Interviewer: What is the target, and where does the binder sit?

Designer: It is phenazine biosynthesis protein PhzA from Pseudomonas fluorescens. An 81-residue minibinder lies against one of its helices, a neighboring strand and a loop. All structures and binding outcomes here are computed, and none is measured.

Interviewer: The target sequence is: MPGSLSSGGFNDHLELRRKNRATVDQYMRTNGEDRLRRHELFTPDGSGGSWNTETGEPLVFKGHAKLAALGVWLHQCFPDWQWHNVRVFETDNPNHFWVESDGRGTTRVPGYPEGYCENHYIHSFELDNGKITQNREFMNPFEQLRALGIPVPKIKREGIPAS

The starting binder is: GEEEDEKLVNIMVAVIEIRFPGGSDKHAEEKIKFVKEALKKLKTKELVDRVREKAKKEHPGLSPKVMSLLNKVFEELKKEL

The two are predicted to dock like this:
Amino acid sequence: MPGSLSSGGFNDHLELRRKNRATVDQYMRTNGEDRLRRHELFTPDGSGGSWNTETGEPLVFKGHAKLAALGVWLHQCFPDWQWHNVRVFETDNPNHFWVESDGRGTTRVPGYPEGYCENHYIHSFELDNGKITQNREFMNPFEQLRALGIPVPKIKREGIPAS
Amino acid sequence: GEEEDEKLVNIMVAVIEIRFPGGSDKHAEEKIKFVKEALKKLKTKELVDRVREKAKKEHPGLSPKVMSLLNKVFEELKKEL
């Protein structure tokens, strides 16, 4: 009886968490050509995007057609991308997960020299019954700029502690 | 079937949209090569024409240079089919 305390209590919450977790795990295992079908992990009106933009506004792709097109773009521009060191964190909400990970791969983005990106990521996943309703990506934009060959200006650290 | 065809058409129109944000021709010669590769999934002249017409309708802001490059790609694809 008590030996299942961490998994006991709400049976539908336990099963819901397992179902949602399986989708999050699948998303983080998607690589190569599997990204061409990653949109299928989303609800029909689901969205994904990046919260790290030069404008300060998120870049969001809503619906299967746009998510599939993003998958095509990612496959073409980051052909060998891989997620590493994936750590999935459950929250108090059975429909909300956070993931810490590293990501790396070759960059082939039009208008920029070919490069290599190695970065640190947080992904937020909101789900509905095993399908993603919203995915939000956060990462260090300075590493992305470096991977694209864009100069990163030095920050004056007057009054900012040094490590 | 037709449901799968419509999904594919919608995906390819979105591929065009994503590659030319705001209809811009920035780096268009390099981008169009990636667009052509994606559009090769269209296996009939009818599907190519459906993507062509839907992209024109939904994205009237595509620059004249982008439209010229896209039209060339559509014609090249149809010749191969």

What does K36L do to the binder?

Designer: K36, on helix 2, makes no lasting contact with the target. The variant scores about level with the start, which stays the running best. Leucine finds no partner either, probably explaining the indifference.

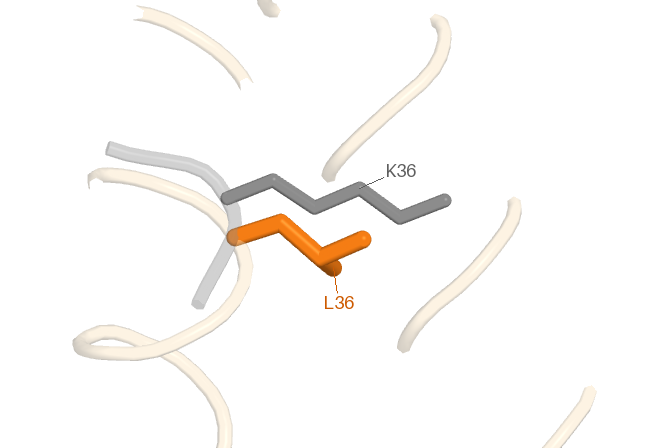
K36L has no target residue near enough to draw; close-ups show old side chains in gray, new ones in orange and target residues in blue. Dashes in these pictures mark polar contacts in a single prediction; only those that persist from model to model count as bonds in the text.

Interviewer: And A14W/V15W?

Designer: On binder helix 1, A14 rests against target A65 and K66, and V15 against target A69 and V72. Predicted affinity is far lower. The binder has no reliable placement, perhaps because tryptophans cannot fit between such close helices.

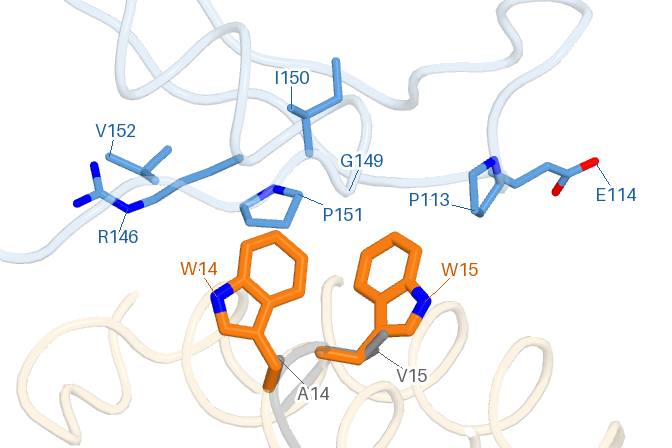
A14W/V15W, with the old binder overlaid on the new pose, near target P113, R146 and I150.

Interviewer: What about F34M/G61D?

Designer: Binder F34, on helix 2, lies against target Q76 and P110, and its backbone hydrogen-bonds to Q76. Binder G61, in a loop, has no steady partner. The pair is predicted to destabilize the complex greatly. No dependable pose emerges, and neither change can be singled out.

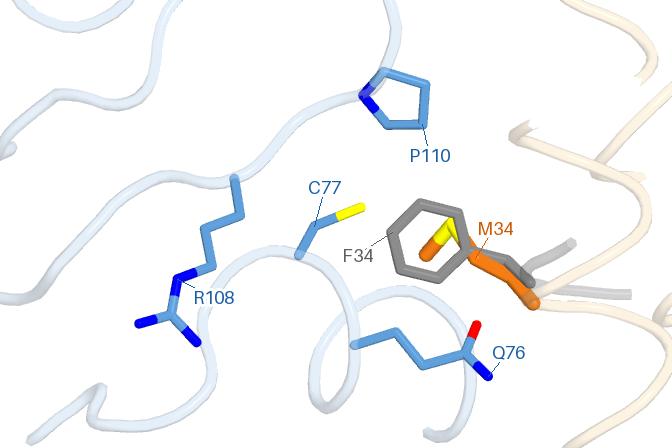
F34M beside target Q76, C77, R108 and P110.

Interviewer: How does I11M/R19L fare?

Designer: On helix 1, I11 touches target A68, while R19 leans on target W73 and hydrogen-bonds to target Q76. This variant scores far below the running best. M11 adds target V72, and L19 keeps W73 without the hydrogen bond. Binder F34 gains target W73 and C77 but loses its backbone bond to Q76. Losing those polar anchors may outweigh the added packing.

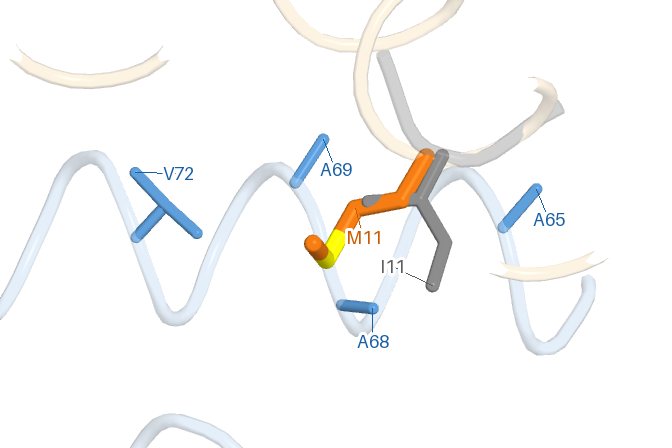
I11M among target A65, A68, A69 and V72.

Interviewer: And I18F/R19F?

Designer: Binder I18, on helix 1, meets target F61 and A69, and R19 engages target W73 and Q76. Predicted affinity is essentially unchanged, so the start stays. F18 also reaches target L70 and W73, but F19 lacks the Q76 bond, and binder E17 loses its salt bridge to target K66. Gains and losses may cancel.

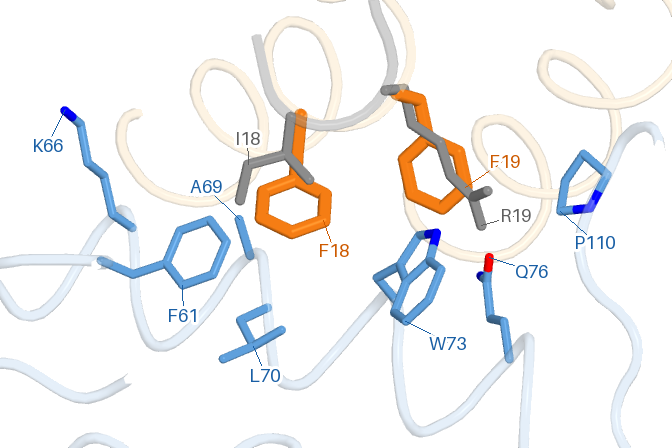
I18F/R19F with target F61, A69, L70, W73 and Q76.

Interviewer: What happens with I18W/E37T?

Designer: I18 contacts target F61 and A69, while E37, on helix 2, grazes target Q76. These changes are expected to reduce affinity sharply. The pose becomes uncertain. Tryptophan may be too bulky here, though E37T could contribute.

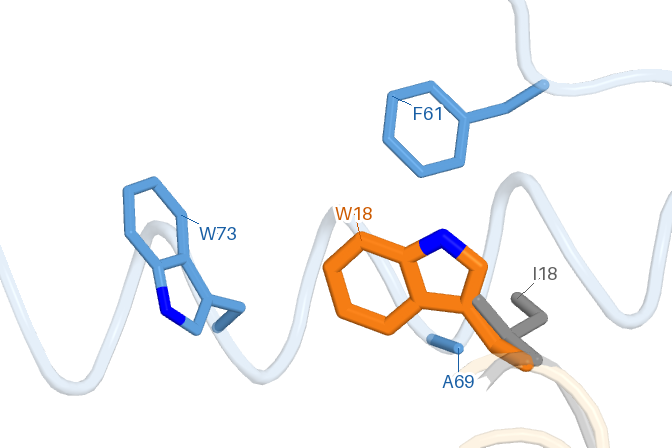
I18W near target F61, A69 and W73, with the old binder overlaid on the new pose.

Interviewer: And A14S/F34M?

Designer: A14 sits against target A65 and K66, and F34 against target Q76 and P110. The variant scores slightly below the running best. S14 only brushes the target helix, while M34 preserves phenylalanine's contacts. The small cost could come from either change.

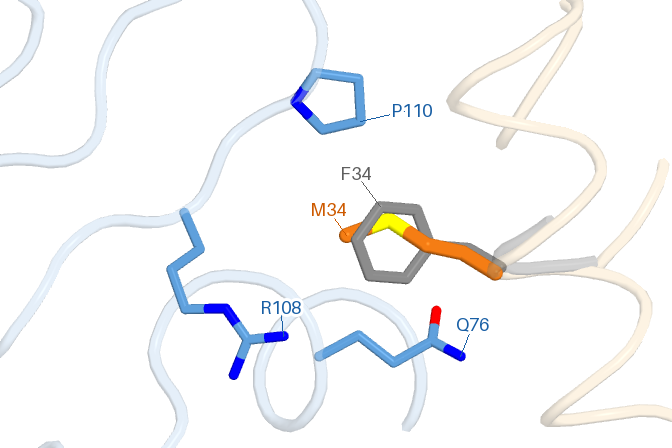
F34M with target Q76, R108 and P110.

Interviewer: What does F34M do alone?

Designer: It replaces the ring lying on target Q76 and P110, and is predicted to weaken binding severely. The binder cannot be placed with confidence. A flexible chain may anchor this background poorly, but the contacts do not explain why adding A14S softens the loss.

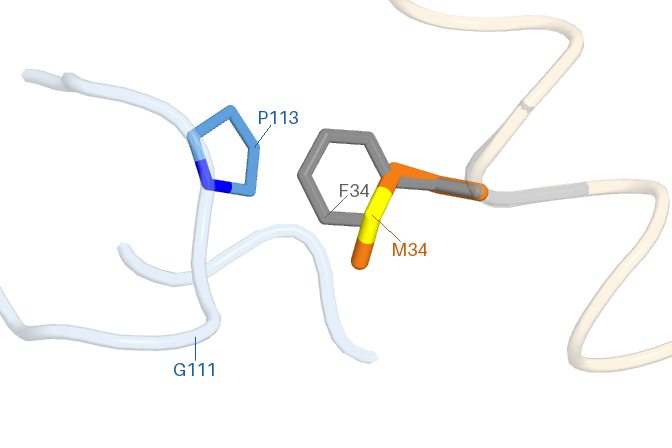
F34M near target G111 and P113, with the old binder overlaid on the new pose.

Interviewer: How about N10V/A38H?

Designer: N10, on helix 1, skims target A65, and A38, on helix 2, skims target V72 and Q76. Predicted affinity is much lower, with no trustworthy pose. Histidine might crowd the target helix, although its effect is not isolated.

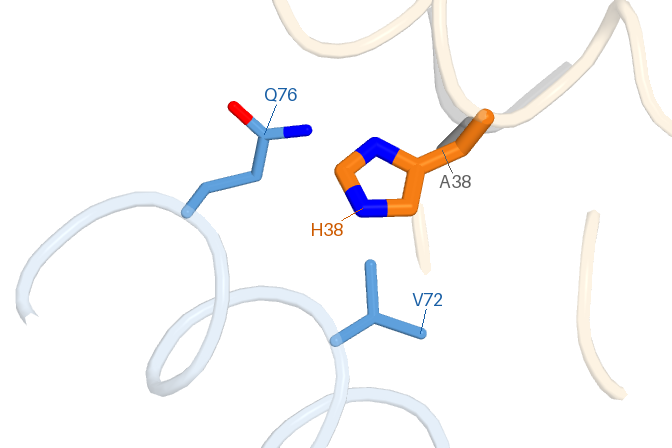
A38H beside target V72 and Q76.

Interviewer: And R19V/H27Q?

Designer: R19 engages target W73 and Q76, and H27, in a binder loop, rests on target G111. The pair is expected to enhance affinity slightly and becomes the running best. Both new residues make only glancing contact, but binder F34 gains target W73 and C77, and binder E37 settles against target Q76. A shorter residue 19 may let helix 2 pack closer.

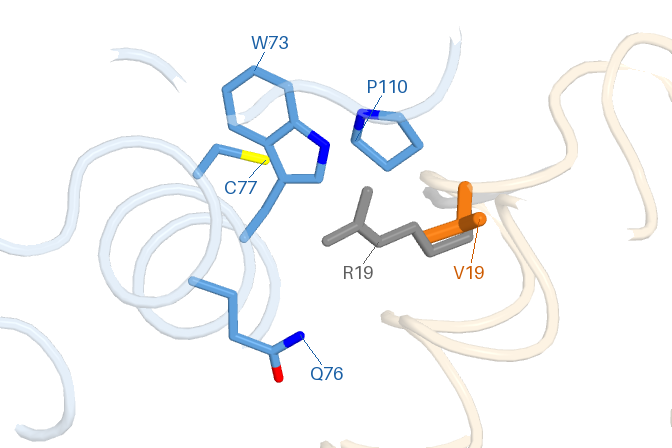
R19V with target W73, Q76, C77 and P110.

Interviewer: What does A14M do on that design?

Designer: A14 faces target A65 and K66. The change is predicted to destabilize the complex strongly, so alanine stays. M14 contacts target K66 and A69, and binder E17 loses its salt bridge to K66. The longer side chain probably disturbs a tight fit.

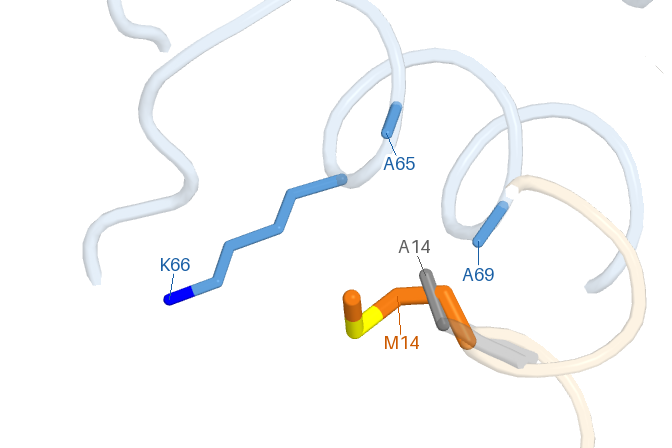
A14M against target A65, K66 and A69.

Interviewer: And Q27H/F34M?

Designer: Q27 grazes target P110 and G111, while F34 contacts target W73, Q76, C77 and P110. This variant is predicted to strengthen binding and becomes the running best. The restored H27 rests on G111, binder K31 regains P110, and M34 keeps the ring's partners and the backbone bond. Neither change earns sole credit. Yet this design differs from the lone F34M variant only by R19V, suggesting that methionine's value depends on its surroundings.

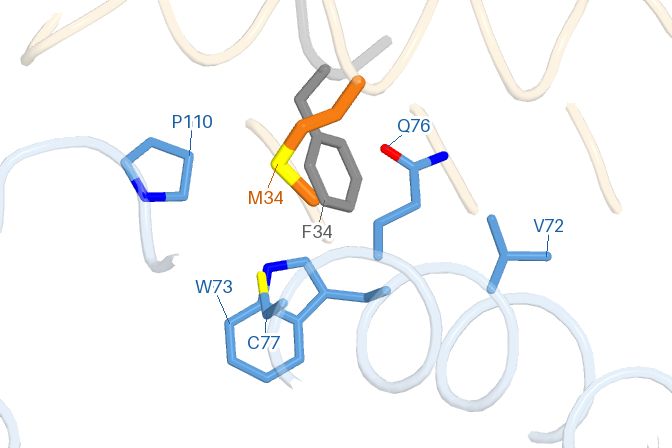
F34M among target V72, W73, Q76, C77 and P110.

Interviewer: What about I18F by itself?

Designer: I18 now touches target F61, A69, L70 and W73. The variant scores below the running best and is dropped. F18 has the same partners, so contacts alone do not explain it. Branched isoleucine may fit this nonpolar patch better than a flat ring.

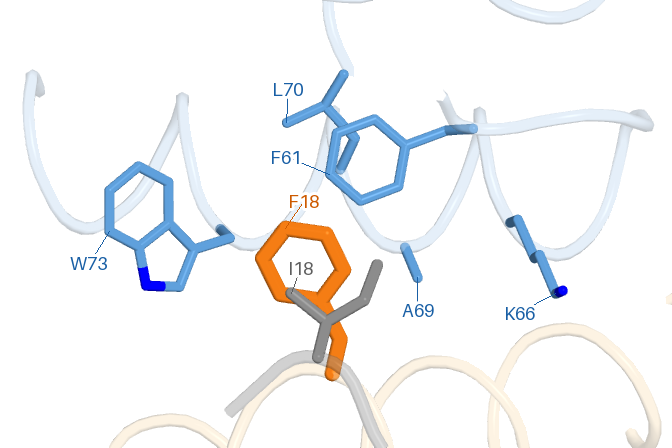
I18F with target F61, K66, A69, L70 and W73.

Interviewer: And V19Y?

Designer: V19 only brushes target W73. With tyrosine, predicted affinity is higher, and the change is kept. Y19 lies against W73 and hydrogen-bonds to target Q76, although binder M34 loses W73 and binder E37 loses Q76. A ring with a polar tip plausibly serves both target residues at once.

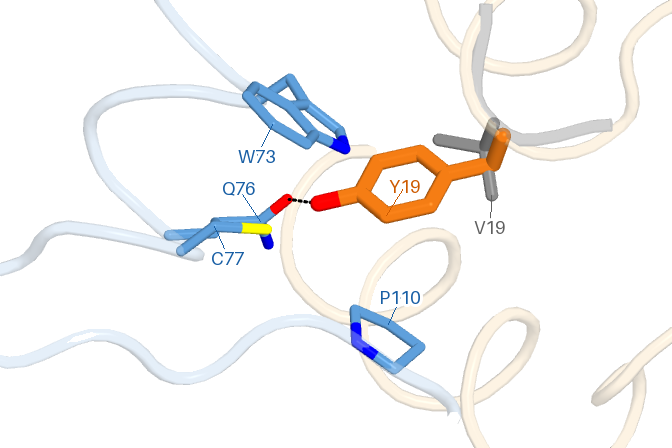
V19Y beside target W73, Q76, C77 and P110.

Interviewer: Which design is best overall?

Designer: That one, which carries R19Y/F34M relative to the start. It scores far above the starting binder, with a confidently predicted interface. Its sequence is: GEEEDEKLVNIMVAVIEIYFPGGSDKHAEEKIKMVKEALKKLKTKELVDRVREKAKKEHPGLSPKVMSLLNKVFEELKKEL

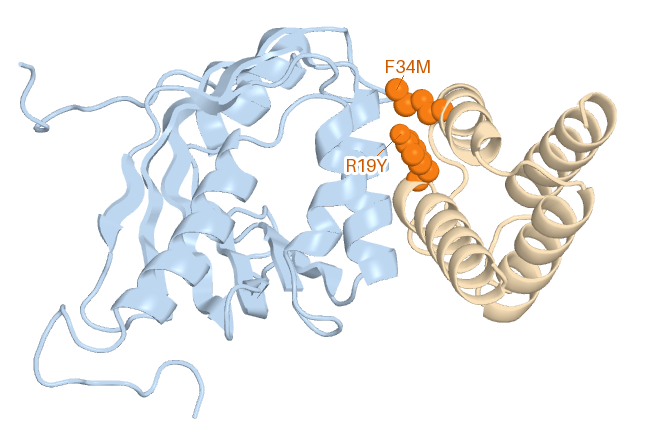
The final complex, with the target pale blue, the binder pale orange and the R19Y/F34M side chains as orange spheres.

Interviewer: What does this target want from a binder?

Designer: The predictions favor aliphatic side chains on helix 1: I11 on target A68, V15 on target A69 and V72, and I18 in the patch around target F61, L70 and W73. At binder position 19 they favor tyrosine, which combines packing on target W73 with a hydrogen bond to target Q76. Alongside valine or tyrosine there, binder M34 suits target Q76, C77 and P110, with its backbone bonded to Q76. Binder H27, E30 and K31 hold the target loop at P110 and G111.

They disfavor bulk at binder position 14, a ring at 18, and M34 combined with R19. Large residues at binder positions 15 and 38 also look risky, though that evidence comes only from paired changes.